The target is a GNAT family N-acetyltransferase from Bacillota.

Target sequence: MTELKLKDIIEEDSYNSYEFEIYADGEKVGAANVMAENEDDDHAYVERIDINSGQQNRGYGTDALRQLSDKWYGIEIAPDNPDAQRLYARLGEESSWEDACYIDQGYGVYRI

Starting nanobody, numbered sequentially rather than by an antibody scheme: EVQLVESGGGLVQAGGSLRLSCVASGISLAYGIAAWYRQPPGNERDWVATIPGRRTYYADSVKGRFTVSRDNAKNTLYLQMNSLEPEDTATYYCWDSWYRIWGQGTLVTVSS

Computed backbone of the complex, before any changes:
């Protein structure tokens, strides 16, 4: 189980960038950046999610992504490597939201 | 009303350049996931490029020649196409992942 702590809101012309820290048992285990028009929007894009080296494969990334999806009633994410692609493809299939968008010749896009 | 409208297509000699535009209304293209596809005459729609947030990804056939970008002030997605080849002849479509909508397309014809 993770706890997401909002640490900064960077206002842009057409959206806000939300910087989160990810905690497990009181320890920072990662960070995430989310783009959305506002905190109440139902359209959010996760630009970055990182779990600290040595703390991966413990479900922290999965738990954090689900919490972000709950907050914005769905999130979009695009992997930048094959391991992320496998993870997001699995999470999109496990969610009752919409099917993950997959682009065969790239890493694809996913809705979680 | 949610709408994507492509423009900028036309007839161009091989080796030439064109810039396509996709103007959105009713949705924001500023931060989410949008893409360009193309449909060569008599063929299936093929993926060209995707711009998730601030990152870009390209099909191998266009990498190095095409550049996708955004102008958030105009809610517009661009496709800069350089070193055009006859094989690039197609109707080019803009696509939005969140709303799962397509524009009506803009025709690009590249002559020898």
């Amino acid at each position: 189980m993770t706890e997401l702590k909002l640490k900064d809101i960077i206002e842009e012309d057409s959206y806000n960038s939300y910087e989160f820290e990810i905690y497990a048992d009181g320890e920072k285990v990662g960070a995430a950046n989310v783009m959305a028009e506002n905190e109440d929007d139902d359209h959010a894009y996760v630009e970055r999610i990182d779990i600290n080296s040595g703390q991966q494969n413990r479900g922290y990334g999965t738990d954090a992504l689900r919490q972000l999806s709950d907050k914005w009633y769905g999130i979009e994410i695009a992997p930048d490597n094959p391991d992320a692609q496998r993870l997001y493809a699995r999470l999109g299939e496990e969610s009752s939201w919409e099917d993950a968008c997959y682009i065969d010749q790239g890493y694809g896009v996913y809705r979680i | 009303e949610v709408q994507l409208v492509e423009s900028g297509g036309g007839l161009v000699q091989a080796g030439g350049s064109l810039r396509l535009s996709c103007v959105a209304s009713g949705i924001s293209l500023a931060y989410g996931i949008a893409a360009w596809y193309r449909q060569p005459p008599g063929n299936e729609r093929d993926w060209v490029a995707t711009i998730p947030g601030r990152r870009t990804y390209y099909a191998d056939s266009v990498k190095g020649r095409f550049t996708v970008s955004r102008d958030n002030a105009k809610n517009t997605l661009y496709l800069q196409m350089n070193s055009l080849e006859p094989e690039d002849t197609a109707t080019y479509y803009c696509w939005d992942s969140w709303y799962r909508i397509w524009g009506q397309g803009t025709l690009v014809t590249v002559s020898s």

Every structure and every effect on binding below is a computed estimate, and none has been measured.

What happens when G53A/W98Y changes CDR2 and CDR3 of the starting nanobody, the first parent?

Prediction: The candidate ranks far lower and cannot be placed reliably. In the parent, Gly53 only grazes target Tyr45, whereas Trp98 lies against target His43, Gly74, Ile75, Glu76 and Arg111. A smaller ring might cover that patch less well, but the two changes cannot be judged separately.

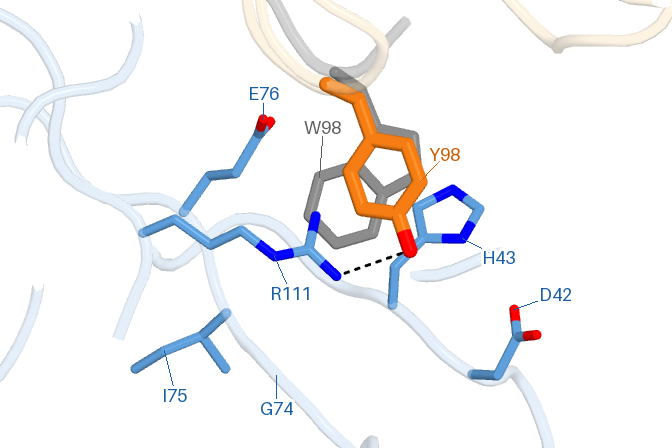
W98Y near target His43, Glu76 and Arg111, with the old side chain gray, the new one orange and target residues blue. Dashes in these pictures mark polar contacts in a single prediction; only those that persist from model to model count as bonds in the text.

How does Y31W/R55P, in CDR1 and CDR2, compare?

Prediction: Predicted binding is weaker, and the pose is uncertain. The parent's Tyr31 rests on target Tyr15, Met35, Ala36 and His43 and hydrogen-bonds to Asp41, while its Arg55 forms a salt bridge with target Asp80. Tryptophan may crowd the first site, and proline removes the charge and constrains the loop.

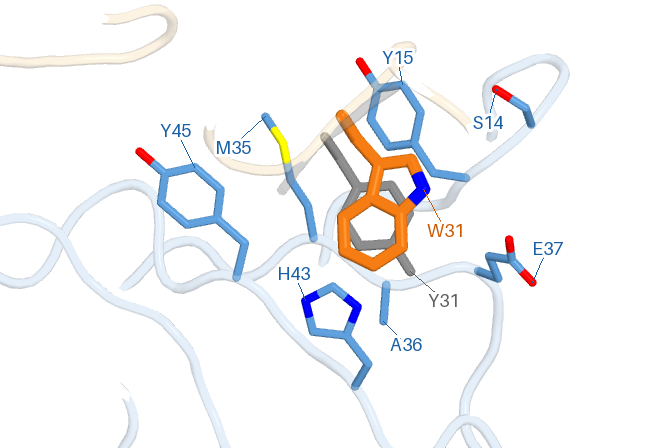
Y31W beside target Tyr15, Met35 and His43.

What does G32I/Y57D do at the margins of these loops?

Prediction: It ranks lower, with no dependable pose. Binder Gly32 lightly touches target Tyr45 and Glu76, and binder Tyr57 brushes target Pro79 and Asp80. Isoleucine may need more room than glycine leaves, and the new aspartate could be repelled by Asp80.

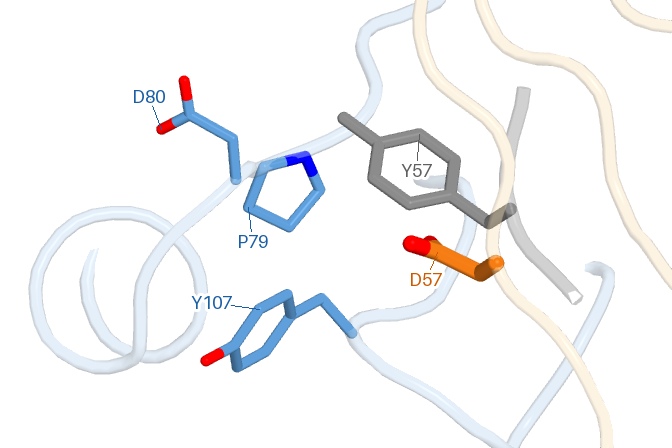
Y57D with target Pro79, Asp80 and Tyr107.

What follows from A30I/G32A/S97W, in CDR1 and CDR3?

Prediction: Predicted binding is greatly reduced. The parent's Ala30 and Gly32 make only glancing contacts, and its Ser97 hydrogen-bonds to target Glu76. All three side chains grow, but without a trustworthy pose the loss cannot be traced to any one.

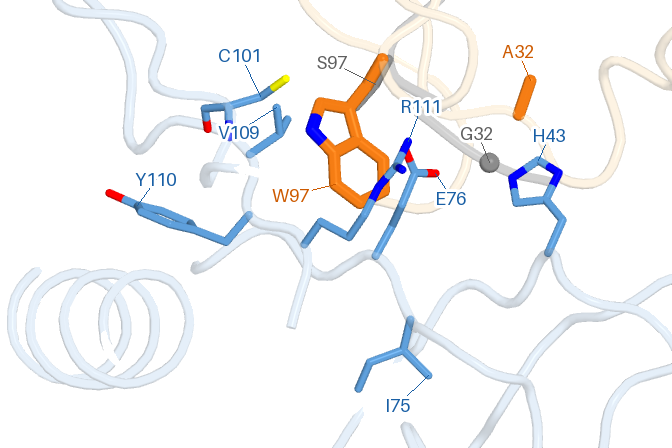
S97W and G32A laid onto the parent's pose, near target Glu76, Val109 and Arg111.

How does CDR2 respond to G53N/R55E?

Prediction: Predicted binding is essentially unchanged. Binder Asn53 now packs against target Met35 and Tyr45, while Glu55 loses the arginine's links to target Ala78 and Asp80. Binder Pro52 also loses its hold on target Tyr45 and Ala78. Gains and losses may cancel, and the Asp80 salt bridge appears dispensable here. The parent stays.

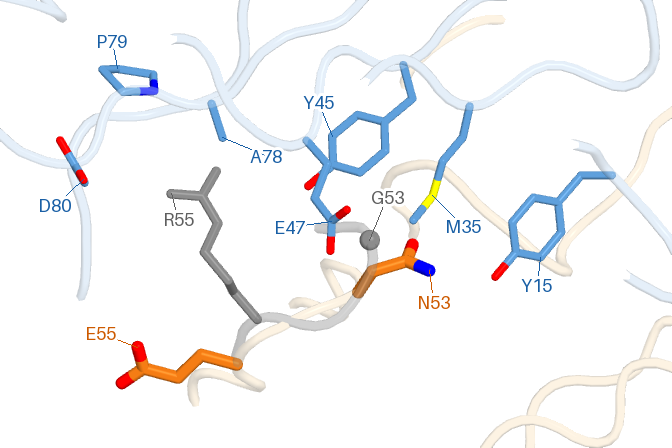
R55E and G53N with target Met35, Tyr45 and Asp80.

Where does G53L/R100H, in CDR2 and CDR3, rank?

Prediction: It ranks lower, and its position on the target is unclear. The parent's Arg100 forms a salt bridge with target Glu98, which the shorter, mostly neutral histidine is unlikely to reproduce. Leucine also adds bulk near target Tyr45, so either change could be responsible.

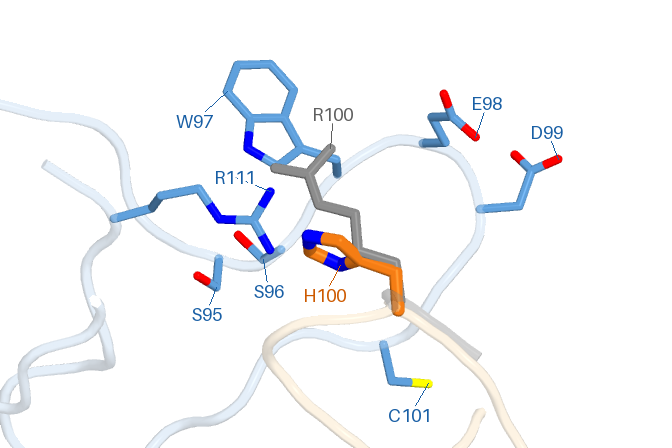
R100H near target Ser95, Glu98 and Asp99.

What about P52Q/W98Y, in the same two loops?

Prediction: Predicted binding is much weaker, and no convincing pose emerges. The parent's Pro52 touches target Ala78 and hydrogen-bonds through its backbone to Tyr45. Flexible glutamine may not preserve that loop shape, although the smaller ring at binder position 98 could also contribute.

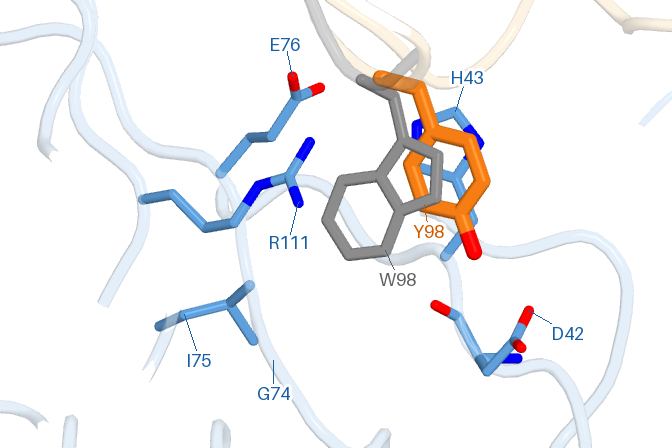
W98Y laid onto the parent's pose, beside target His43, Glu76 and Arg111.

And if the pair is R55K/W98Y?

Prediction: This candidate ranks about level with the parent, which stays. Binder Lys55 merely brushes target Asp80. Tyr98 keeps the backbone hydrogen bonds to target Glu76 and Arg111, gives up packing on Gly74 and Ile75, and adds hydrogen bonds to Asp42. Tyrosine can therefore serve here, which casts suspicion on its earlier partners, G53A and P52Q, or on those combinations.

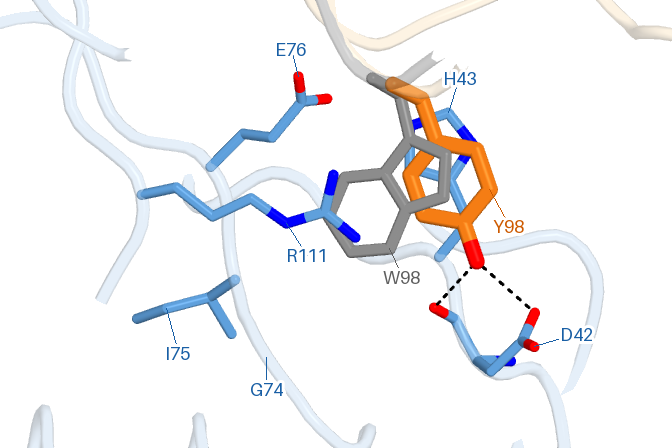
W98Y with target Asp42, His43, Glu76 and Arg111.

What comes of Y31W/P52L/Y57W, across CDR1 and CDR2?

Prediction: Predicted binding is reduced, with the pose left in doubt. Larger side chains replace the binder's Tyr31 beside target Met35, Pro52 beside Tyr45 and Tyr57 near Pro79. Crowding or a loosened CDR2 is plausible, though neither is established.

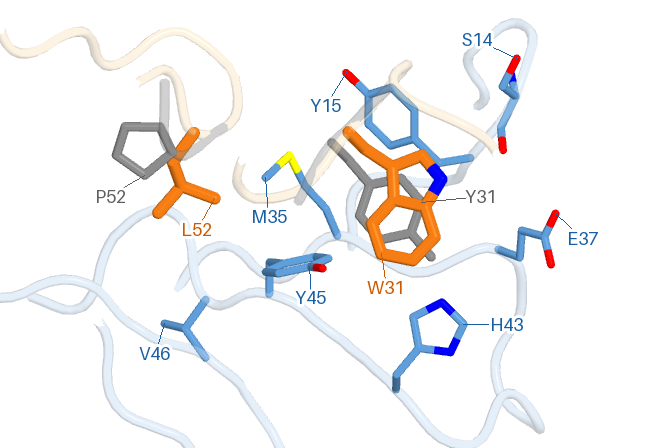
Y31W and P52L near target Tyr15, Met35 and Tyr45.

How do the CDR2 neighbors take P52F/G53S?

Prediction: The candidate ranks lower and has no reliable placement. Proline restricts the backbone, and glycine permits unusual bends. Replacing both may reshape the turn that meets target Tyr45 and Ala78.

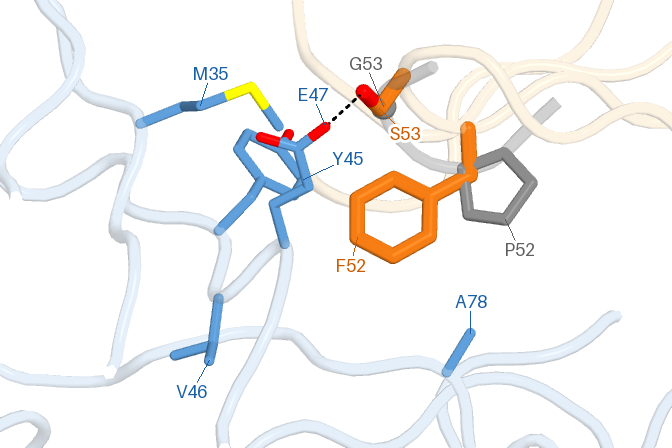
P52F and G53S with target Met35, Tyr45 and Ala78.

What is the effect of G53V/Y57F, also in CDR2?

Prediction: Predicted binding barely moves, so the parent is kept. Binder Val53 grazes target Tyr45 as glycine did, and Phe57 makes no lasting contact. Packing on target Ala78 passes from binder Pro52 to Ile33. Since both valine and asparagine can be accommodated at position 53, size alone does not explain the losses involving it.

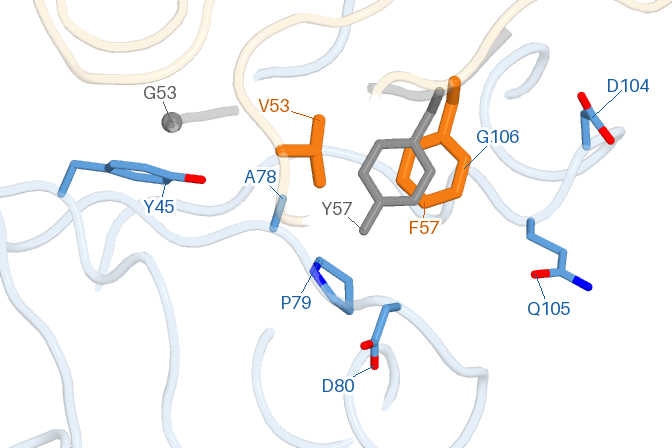
Y57F and G53V near target Tyr45, Pro79 and Asp80.

How does Y31L/P52I/S97D, spanning all three CDRs, fare?

Prediction: Predicted binding is weaker, and the arrangement is uncertain. The binder loses its aromatic ring against target Tyr15 and His43, and its proline beside Tyr45. Aspartate also puts a negative charge where serine hydrogen-bonded to target Glu76, a likely source of repulsion.

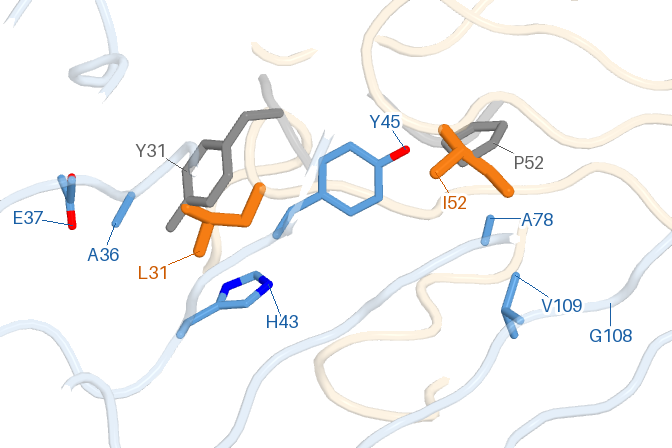
Y31L and P52I laid onto the parent's pose, near target His43, Tyr45 and Ala78.

What does Y31L/R55F do in CDR1 and CDR2?

Prediction: It ranks far lower, without a credible pose. Leucine may fill the patch around target Tyr15 and Met35 less well than a flat ring, and phenylalanine cannot pair with target Asp80. Because Glu55 was tolerated in the binder, losing that salt bridge is probably not the whole explanation.

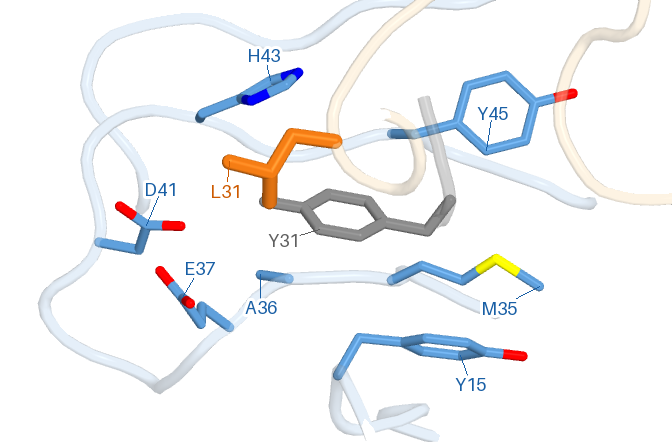
Y31L laid onto the parent's pose, beside target Tyr15, Met35 and His43.

What happens with Y31F/P52R/S97R, one change in each CDR?

Prediction: Predicted binding is sharply reduced, and the binder cannot be positioned with confidence. Phenylalanine keeps the ring at position 31, but long, charged arginines replace compact residues facing target Tyr45 and Glu76. Even an acidic neighbor may not compensate for a poor fit.

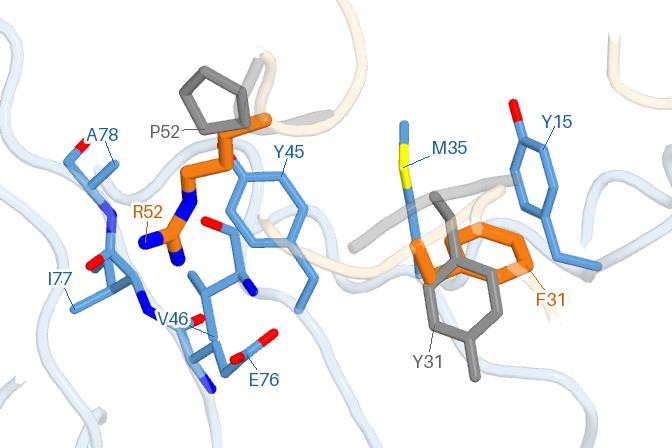
Y31F and P52R laid onto the parent's pose, near target Met35, Tyr45 and Ala78.

Where does Y31F/R100K, in CDR1 and CDR3, stand?

Prediction: It ranks higher and becomes the parent. Binder Phe31 gives up the hydrogen bonds to target Asp41 and His43, keeps the tyrosine's packing and adds Ala44, suggesting that the ring matters more than the hydroxyl. Lys100 rests on target Ser95 instead of pairing with Glu98, and framework Tyr37 gains contact with target Ala100. Neither change can be credited alone.

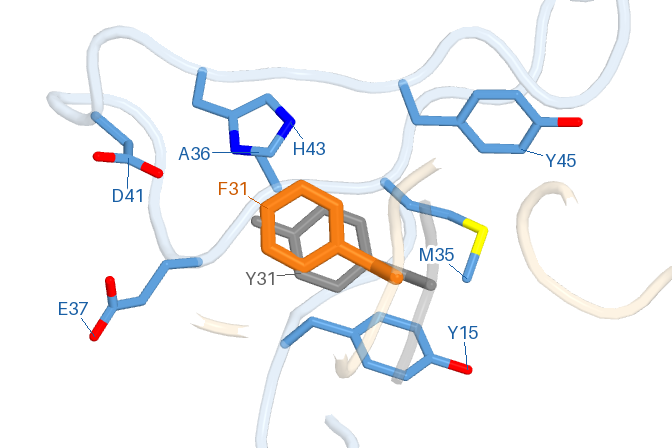
Y31F among target Tyr15, Met35, Ala36 and His43.

How does I33S/T50F, in CDR1 and CDR2, compare with this parent?

Prediction: Predicted binding is improved, and both changes carry forward. Binder Ile33 packed on target Tyr45, Glu76, Ile77 and Val109. Serine keeps the Val109 contact and the backbone hydrogen bond to Glu76, and adds a side-chain hydrogen bond to that glutamate. Binder Phe50 lies on Val109, whereas threonine touched target Tyr102. Shrinking one side chain may make room for the other.

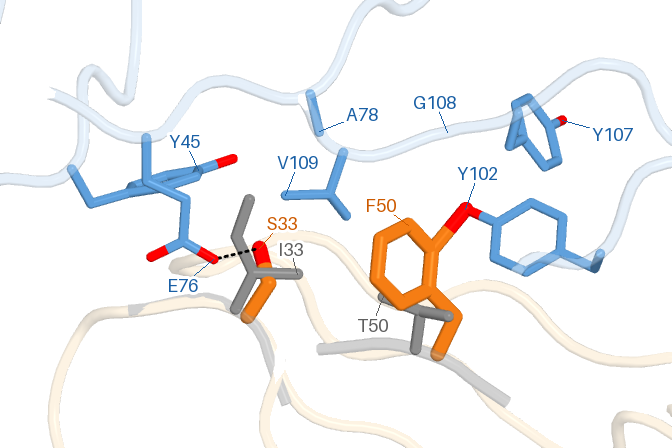
I33S and T50F with target Glu76, Tyr102 and Val109.

What results from S33K/A59T/K100T, across the three CDRs?

Prediction: The candidate ranks far lower, with no settled pose. Lysine could attract target Glu76 but may be too long for the site serine occupies. The other changes alter the binder's light touch on target Gln105 and its packing on Ser95, so the cause remains open.

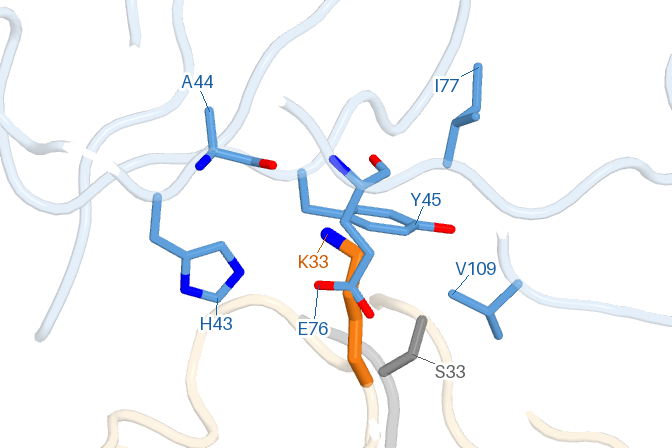
S33K laid onto the parent's pose, near target Tyr45, Glu76 and Val109.

What does W95F/S97W/Y99H do within CDR3?

Prediction: Predicted binding is stronger, and all three changes are kept. Binder Trp97 trades serine's hydrogen bonds to target Glu76 and Ser95 for broad packing on those residues, Val109, Tyr110 and Arg111. Binder Phe95 touches target Ala100 instead of target Trp97, and His99 grazes target His43, where tyrosine had no steady contact. The added packing plausibly helps, but is not isolated. S97W earlier accompanied a large loss, so its value may depend on its neighbors.

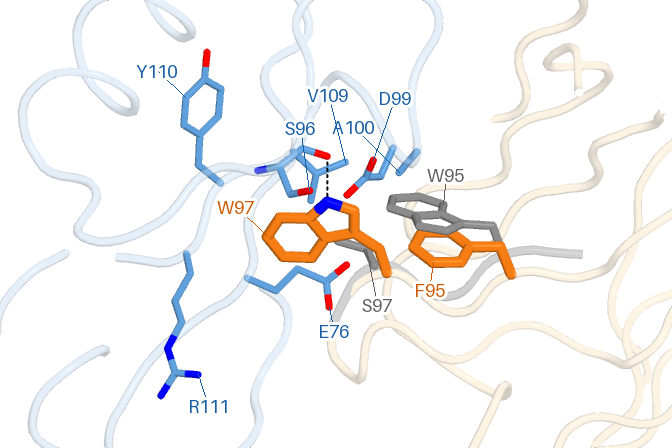
S97W and W95F with target Glu76, Ala100, Val109 and Arg111.

This candidate is the best overall, combining Y31F/I33S/T50F/W95F/S97W/Y99H/R100K. It ranks far above the start, and its predicted interface is moderately confident.

Final sequence: EVQLVESGGGLVQAGGSLRLSCVASGISLAFGSAAWYRQPPGNERDWVAFIPGRRTYYADSVKGRFTVSRDNAKNTLYLQMNSLEPEDTATYYCFDWWHKIWGQGTLVTVSS

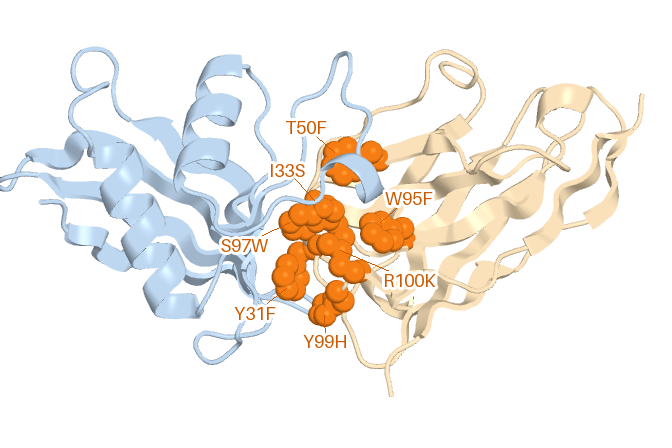
The final complex, with the target pale blue, the binder pale orange and the changed side chains as orange spheres.

The predictions favor a binder that covers this target with aromatic rings. These include phenylalanine at position 31 against target Tyr15, Met35 and His43, phenylalanine at 50 on Val109, and tryptophan at 97 across Glu76 and Val109 through Arg111. Position 98 suits tryptophan, or sometimes tyrosine, beside target His43, Glu76 and Arg111, while binder Phe95 and Tyr37 meet target Ala100. Among these rings, the predictions favor a small hydrogen-bonding residue at 33 for target Glu76, and proline at 52 beside Tyr45. Salt bridges to target Asp80 and Glu98 appear optional.

Choices to avoid, with the caution that each came alongside other changes, are replacing binder Pro52 or Gly32, leucine or tryptophan at 31, lysine at 33, and a charged side chain at 97.